# Shaping a minibinder against a DUF2846 protein

A phenylalanine on a loop, flanked by proline and leucine, marks this site on the target, a DUF2846 domain-containing protein from Cytophagales. Other hydrophobic loop residues share the site with lysines and arginines.

Target sequence: MKKGKLVFILLFLSIKQTLLLAQPEPQKSATIHLYQGKVFGLFSAKYRIYANGKLLCKLGRNSHCQIVLPAGQTTFTTKPPFLALTSQPALSLNLEAGKEYYLQGDAKFELFPPNGPLVLTEVVPNPNKLDQINHSKTERSLLTSVE

Starting minibinder, 70 residues: HFLFYYSYFKYMLQSVIEMIENSDDEEIKEELIDDMFDLLEEDDEDMSEDMRLAQQIIKEEFEAYLEANQ

Predicted complex (target, then binder):
């Protein structure tokens, strides 16, 4: 019976094609460092940070979060806690592969709700800023897939 | 001062409970619950013992509320 040889040949060719398609692709991603400094007051609830509508992390005061995102046009937005009604500030960047970005979040102090917006700005950290970031609390990435 | 911290956390608890009870959207309720626990579980080294005590008392009240209103 010759059917086994044909099936084996077709399966072998299929495996070969799959292995070629599974070759590692060059990395096409950038690294994002989100940071919020120490903030005076009673607030400690966290802001949700998004890239192109996808939740990255919840960012509290004196904390940072590292996220790997695909290169390309990316819009970052923030959401205050407790359903606060405020403008939804945005920062748009064209992320370059292999580059690191530092985004600092600043919010106006609010003793009571509604909370003010967290405004993200791109910064170039000096050594003192890097030290502050490295000693801040680490927030977990909530991004379920990184491409 | 403990009474000031307690009044702040109590105000937040009452506000969050009102928002939860006025919502029919389960996703919104889960966000509010998450936000309230973020507030009640904050551990900042600059927090006084009075603030930590007030925070813990209100956390226990919120947990009791959630258990009673599953």
């Amino acid at each position: 019976m010759k059917k086994g040889k044909l099936v084996f040949i077709l399966l072998f060719l299929s495996i070969k094609q799959t292995l070629l398609l599974a070759q590692p692709e060059p990395q096409k991603s950038a690294t994002i460092h989100l940071y919020q400094g120490k903030v005076f007051g009673l607030f400690s609830a966290k802001y949700r940070i998004y890239a192109n509508g996808k939740l990255l992390c919840k960012l509290g005061r004196n904390s940072h979060c590292q996220i790997v995102l695909p290169a390309g046009q990316t819009t970052f937005t923030t959401k205050p806690p407790f359903l606060a009604l405020t403008s939804q500030p945005a920062l748009s960047l064209n992320l370059e592969a292999g580059k690191e970005y530092y985004l600092q979040g600043d919010a106006k102090f609010e003793l009571f709700p509604p909370n003010g917006p967290l405004v993200l700005t791109e910064v170039v950290p000096n050594p003192n800023k890097l030290d502050q970031i490295n000693h801040s609390k680490t927030e977990r990435s909530l991004l379920t897939s990184v491409e | 001062h403990f009474l000031f911290y307690y009044s702040y956390f109590k105000y937040m608890l009452q506000s969050v409970i009102e928002m939860i009870e006025n919502s029919d959207d389960e996703e919104i309720k889960e966000e509010l619950i998450d936000d309230m626990f973020d507030l009640l579980e904050e551990d900042d080294e600059d927090m006084s013992e009075d603030m930590r005590l007030a925070q813990q008392i209100i956390k226990e009240e919120f947990e009791a509320y959630l258990e009673a209103n599953q």

Every structure and every shift in binding described here is computed, and none has been checked by experiment. Each step makes substitutions in the current lead, the best binder so far, beginning with the starting design.

## Step 1: Phe4→Tyr + Tyr11→Met

In the binder's first helix, Phe4 rests on target Leu42 and Tyr11 on target Phe112. What do tyrosine and methionine do in their places?

Predicted binding is about the same, so the starting design stays. Tyr4 keeps the Leu42 contact, while Met11 has no steady partner, suggesting that position 11 contributes little in this design.

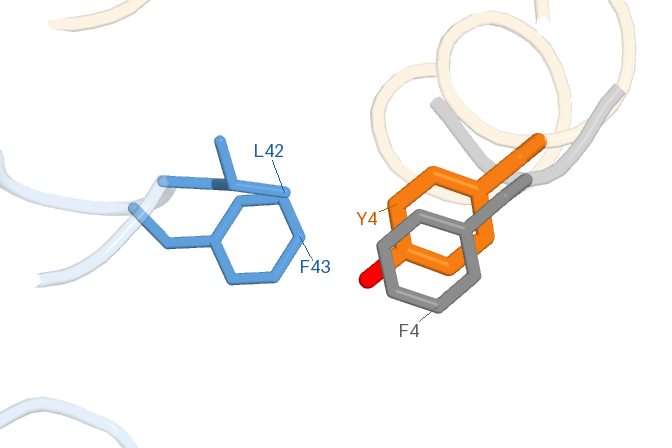
Phe4→Tyr, with the old side chain gray, the new one orange, and target Leu42 and Phe43 blue. These views use one predicted model apiece and draw its polar contacts as dashes; the discussion ignores those that don't recur across predictions.

## Step 2: Ile28→Ala + Leu39→Val

In the second helix, Ile28 meets target Leu83 and Leu39 meets target Phe82. What happens when both shrink?

The variant is predicted to bind more tightly and becomes the current lead. Ala28 still touches Leu83, and Val39 reaches target Phe43 and Ala45 as well as Phe82. Binder Met12 shifts from target Phe82 and Pro113 to Phe43 and Phe112. Smaller side chains may let the helices settle closer, though neither substitution is tested alone.

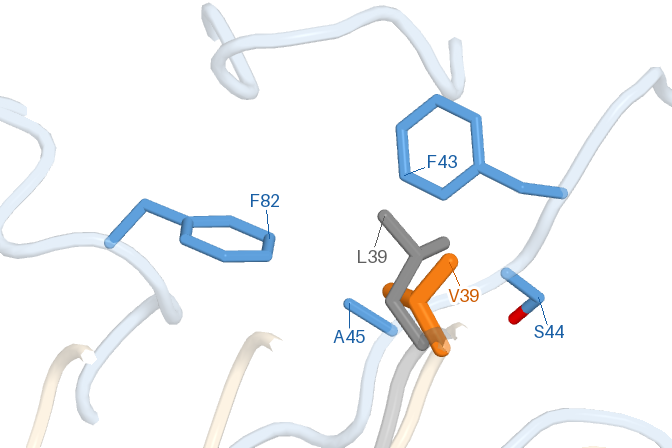
Leu39→Val with target Phe43, Ser44, Ala45 and Phe82.

## Step 3: Tyr11→Met + Glu67→Ala

Tyr11 lies against target Phe112, while Glu67, in the third helix, has no lasting target contact. How do methionine and alanine compare?

They are inferior by the score and are dropped. Met11 only grazes Phe112, which also loses binder Val16. Since step 1 tolerates Met11, the cost may reflect the rearranged interface or the accompanying substitution.

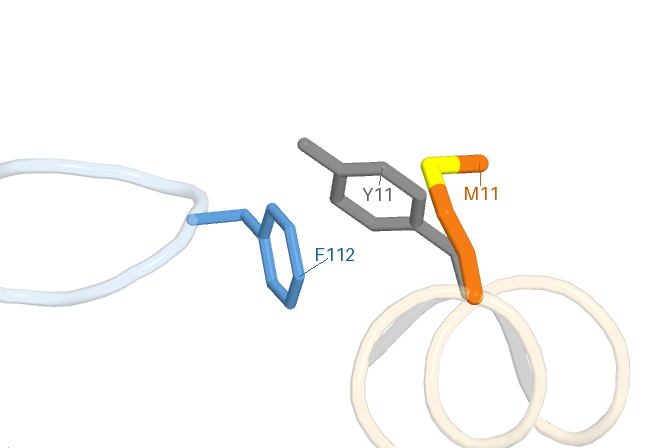
Tyr11→Met beside target Phe112.

## Step 4: Met47→Phe + Ser48→Pro

Neither of these binder loop residues steadily touches the target. Does replacing them matter?

Predicted binding weakens, and the current lead stays. Phe47 merely brushes target Arg61, Pro48 finds no partner, and binder Met12, Ser15 and Val16 leave target Phe112. Proline may constrain the loop unfavorably, but its effect is not isolated.

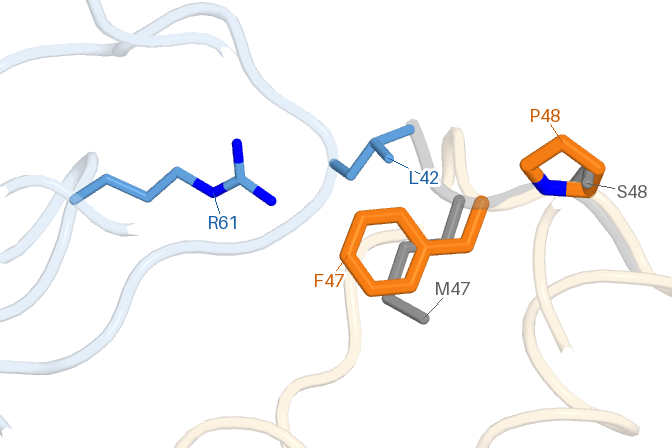
Met47→Phe + Ser48→Pro with target Leu42 and Arg61.

## Step 5: Met12→Glu + Ala28→Phe

Met12 sits against target Phe43 and Phe112, and Ala28 against target Leu83. What follows from adding a charge and a ring?

This design is predicted to bind more weakly and is set aside. Glu12 touches target Phe43 and Pro113, and Phe28 covers target Leu83 and Ala84, but binder Leu32 loses Leu83. A carboxylate among hydrophobic groups is probably costly, and the ring may crowd out Leu32.

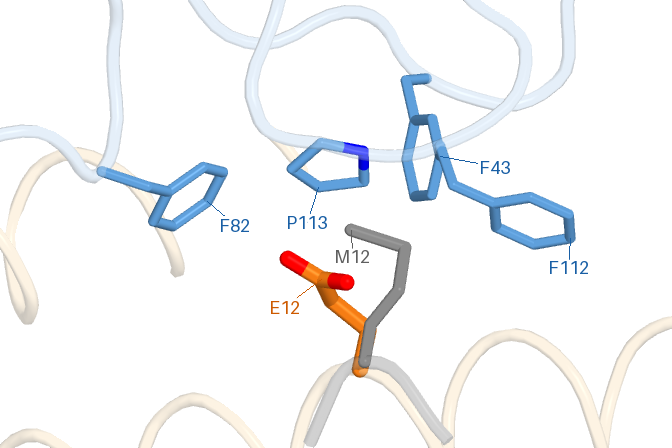
Met12→Glu among target Phe43, Phe82, Phe112 and Pro113.

## Step 6: Leu32→Lys + Asp44→Glu

Leu32, in the second helix, nestles against target Phe82 and Leu83, while loop residue Asp44 hardly reaches target Arg61 and Lys137. How do lysine and glutamate fare?

By the score, the pair is inferior, and it is not kept. Glu44 forms salt bridges with both basic residues, but Lys32 only skims Phe82 and Leu83. The lost hydrophobic packing likely outweighs the new charge pairs.

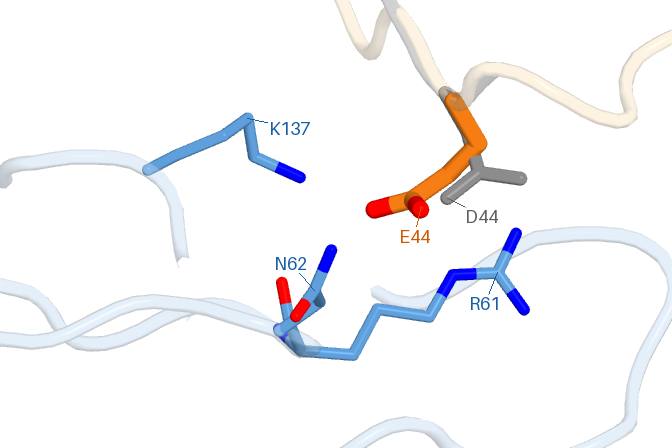
Asp44→Glu with target Arg61, Asn62 and Lys137.

## Step 7: Tyr11→Leu + Glu31→Tyr

Tyr11 contacts target Phe112. Glu31, in the second helix, lies along Arg48 and pairs with Lys79, both on target strands. What do leucine and tyrosine change?

Weaker binding is predicted, leaving the current lead in place. Leu11 loses Phe112, and Tyr31 touches target Arg48 and Leu83 but cannot form the salt bridge. Either loss could be responsible.

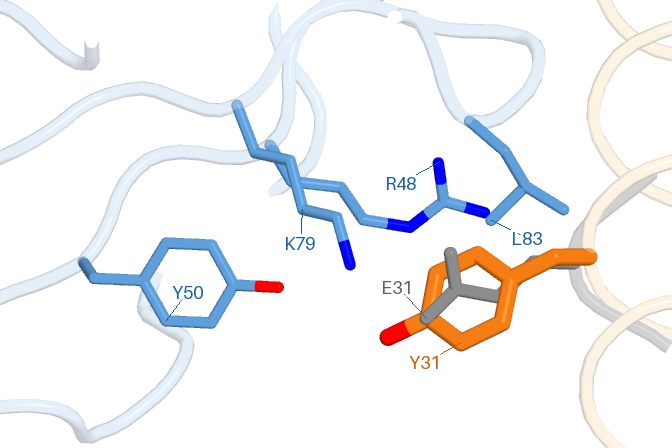
Glu31→Tyr with target Arg48, Tyr50, Lys79 and Leu83.

## Step 8: Tyr11→Asn + Asp35→Met

Asp35, in the second helix, forms a salt bridge with target Arg48, touches target Pro81 and Phe82, and hydrogen-bonds to the Phe82 backbone. What if it becomes methionine while Tyr11, on target Phe112, becomes asparagine?

The result is far inferior by the score and is discarded. No reliable bound arrangement emerges, so new contacts cannot be described. Methionine presumably cannot replace the aspartate's polar interactions.

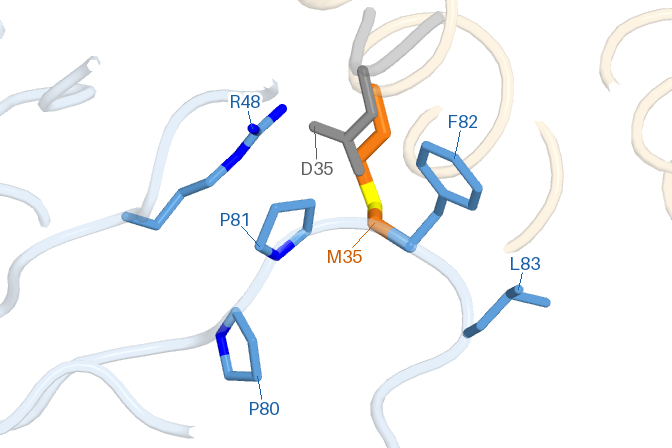
Asp35→Met with target Arg48, Pro81 and Phe82.

## Step 9: Asp35→Asn + Glu45→Asp

Asp35 links target Arg48 with the Phe82 backbone, and loop residue Glu45 pairs with target Lys38. How do close chemical relatives perform?

They are predicted to bind far more weakly, and neither is kept. Asn35 hydrogen-bonds to Arg48 and the target Pro81 backbone, giving up the salt bridge and the Phe82 hydrogen bond. Asp45 has no steady partner, and binder Leu32 leaves target Phe82 and Leu83. The missing charge at position 35 is a likely cause.

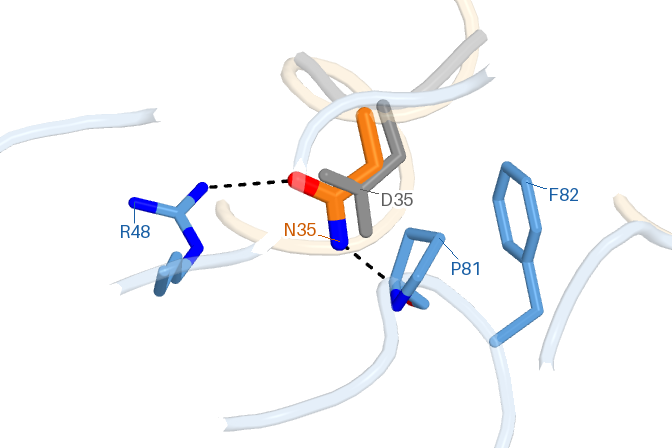
Asp35→Asn with target Arg48, Pro81 and Phe82.

## Step 10: Glu42→Asp + Glu45→Pro

In the binder loop, Glu42 hydrogen-bonds to the target Ser44 backbone and pairs with target Arg61, while Glu45 pairs with target Lys38. What does reworking both do?

Predicted binding hardly changes, and the current lead remains. Asp42 pairs with target Lys137 instead, and Pro45 makes no lasting contact. The loop's salt bridges appear negotiable, which points further toward position 35 in step 9.

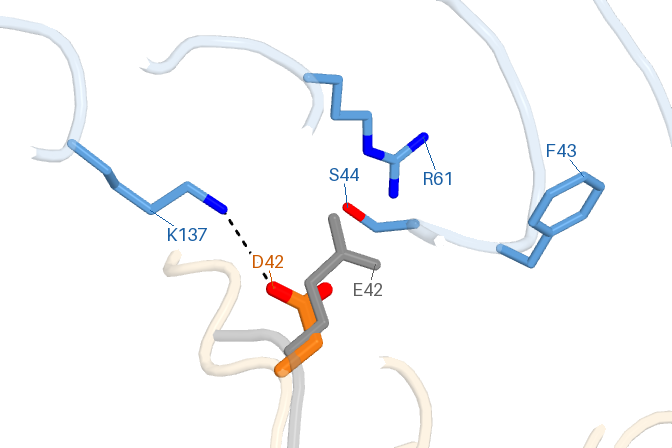
Glu42→Asp with target Phe43, Ser44, Arg61 and Lys137.

## Step 11: Met36→Tyr + Asp38→Gln

On the second helix, Met36 touches target Phe82, while Asp38 lies against target Lys46 and pairs with Lys58. How are a ring and a neutral amide received?

Binding is predicted to be much weaker, so both are dropped. Tyr36 still meets Phe82, and Gln38 hydrogen-bonds to the Lys46 backbone, but the Lys58 salt bridge disappears. Binder Met12 and Val16 also lose target Phe112. Lost charge, added bulk or both may explain this.

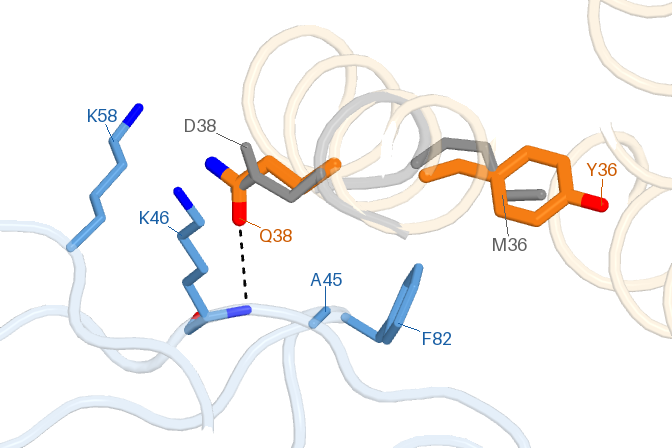
Met36→Tyr + Asp38→Gln with target Ala45, Lys46, Lys58 and Phe82.

## Step 12: Glu31→Ile + Asp35→Gly

Glu31 and Asp35 pair with target Lys79 and Arg48, respectively. What happens without either acid?

The score places this variant far below the current lead, which stays, and its position on the target is uncertain. Both salt bridges become impossible, and glycine may also loosen the helix.

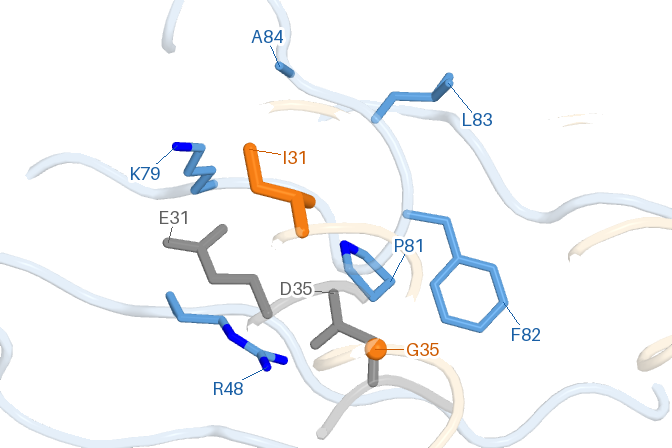
Glu31→Ile + Asp35→Gly with target Arg48, Lys79 and Phe82.

## Step 13: Asp38→Trp + Glu42→Tyr

Asp38 and Glu42 form salt bridges with target Lys58 and Arg61. How do aromatic side chains compare?

The design is predicted to bind far more weakly and is not adopted. Trp38 leans on target Lys46 and Tyr42 hydrogen-bonds to Arg61, but both salt bridges are gone. Together with step 11, this suggests that the basic patch favors an acid at position 38.

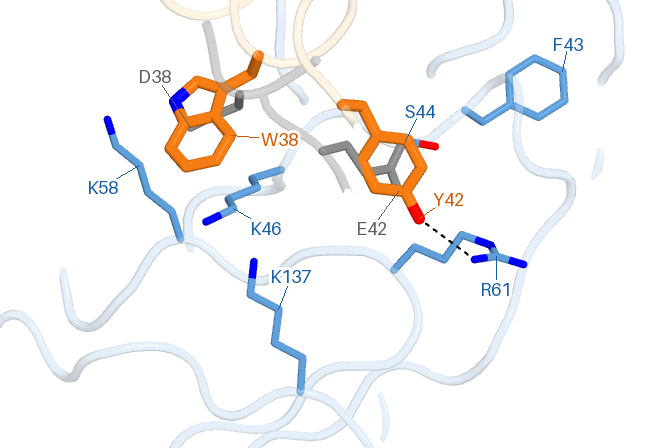
Asp38→Trp + Glu42→Tyr with target Ser44, Lys46, Lys58 and Arg61.

## Step 14: Leu32→Met + Asp35→Glu

Leu32 touches target Phe82 and Leu83, and Asp35 links target Arg48 with the Phe82 backbone. What if both lengthen but keep their chemical character?

The pair is far inferior by the score and is rejected. Glu35 retains the salt bridge and backbone hydrogen bond, yet Met32 loses Leu83 and scarcely reaches Phe82. The longer acid may displace the helix, or methionine may simply fit less well.

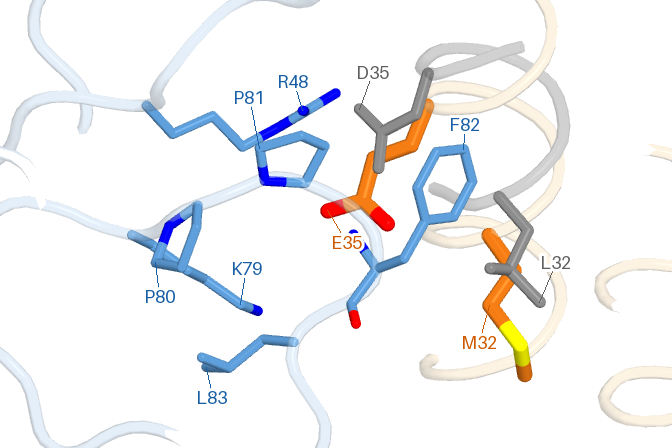
Leu32→Met + Asp35→Glu with target Arg48, Phe82 and Leu83.

## Step 15: Tyr8→Phe + Glu31→Trp

Tyr8, in the first helix, rests on target Leu42 and Phe43, and Glu31 pairs with target Lys79. What do less polar replacements bring?

They bring weaker predicted binding, and the current lead stands. Phe8 keeps both contacts, while Trp31 lies across target Arg48, Lys79 and Leu83 without a salt bridge. Binder Tyr11 and Ser15 lose target Phe112. As in step 7, a ring seems a poor exchange for the charge.

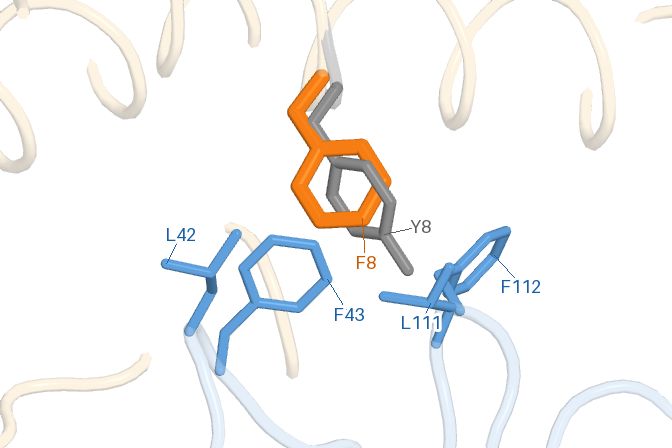
Tyr8→Phe with target Leu42, Phe43, Leu111 and Phe112.

## Step 16: Glu31→Val + Asp35→Pro

How do valine and proline fare in place of the acids that pair with target Lys79 and Arg48?

Far weaker binding is predicted, with no dependable model of the complex, and the variant is discarded. Besides removing both charges, it puts proline where it probably distorts the helix.

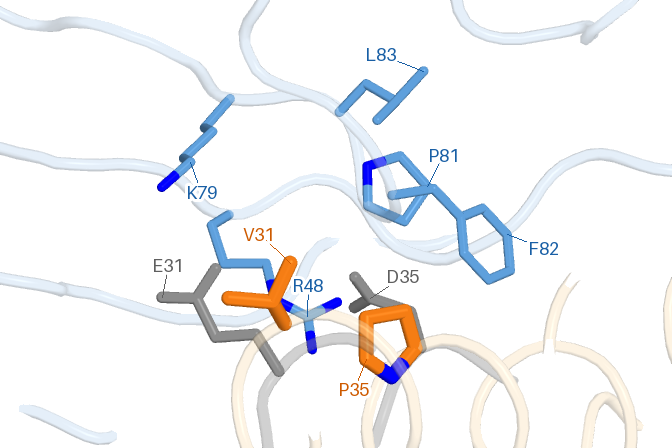
Glu31→Val + Asp35→Pro with target Arg48, Lys79 and Phe82.

## Step 17: Phe9→Leu + Met47→Phe

Phe9, in the first helix, only brushes target Leu42, and Met47 has no steady partner. What do leucine and phenylalanine do here?

The design is predicted to bind more tightly and becomes the current lead. Leu9 and Phe47 both settle against target Phe43, joined by binder Tyr5 and Met51, while Met12 leaves target Phe43 and Phe112. Enclosing Phe43 likely explains the gain. Phe47 also appears in step 4, so its value may depend on having Leu9 or avoiding Pro48.

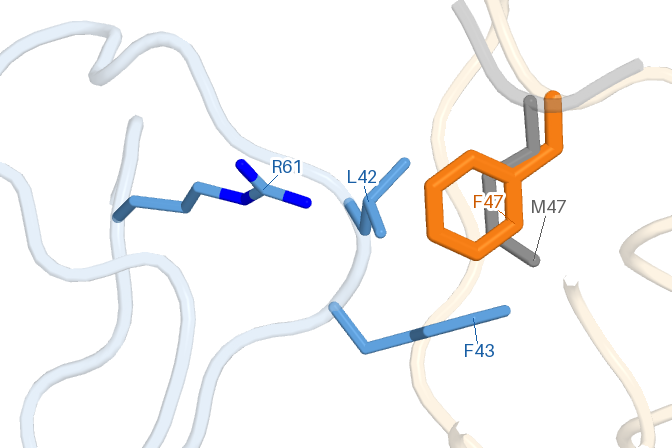
Met47→Phe with target Leu42, Phe43 and Arg61.

## What this target wants

The best design comes from step 17 and carries Phe9→Leu + Ile28→Ala + Leu39→Val + Met47→Phe. It is far superior to the start by the score, and its interface is predicted with confidence.

Final sequence: HFLFYYSYLKYMLQSVIEMIENSDDEEAKEELIDDMFDVLEEDDEDFSEDMRLAQQIIKEEFEAYLEANQ

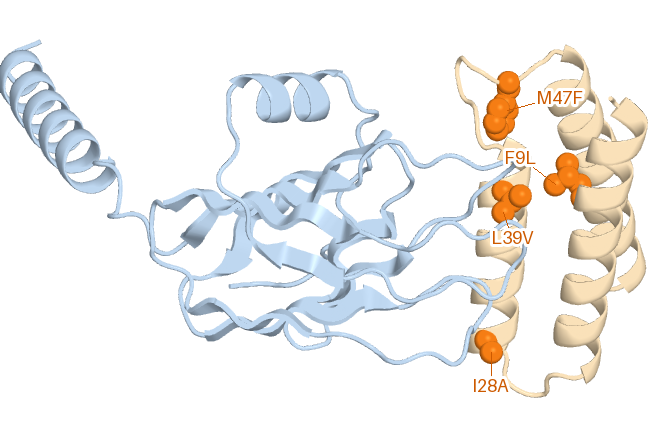
The final complex, with the target pale blue, the binder pale orange and side chains that differ from the start as orange spheres.

The predictions favor acids on the binder's second helix: Glu31 for target Lys79, Asp38 for target Lys58, and especially Asp35 for target Arg48 and the Phe82 backbone. Every variant replacing Asp35 fares far worse, even with glutamate, although each carries a second substitution.

They also favor close hydrophobic packing. Binder Val16, Leu32, Met36 and Val39 surround target Phe82, while Tyr5, Tyr8, Leu9, Phe47 and Met51 gather around target Phe43. Binder loop positions 42 and 45 allow some variation. The changes to avoid appear to be charges at positions 12 and 32, neutral replacements for the acids at 31, 35 and 38, and glycine or proline within the second helix.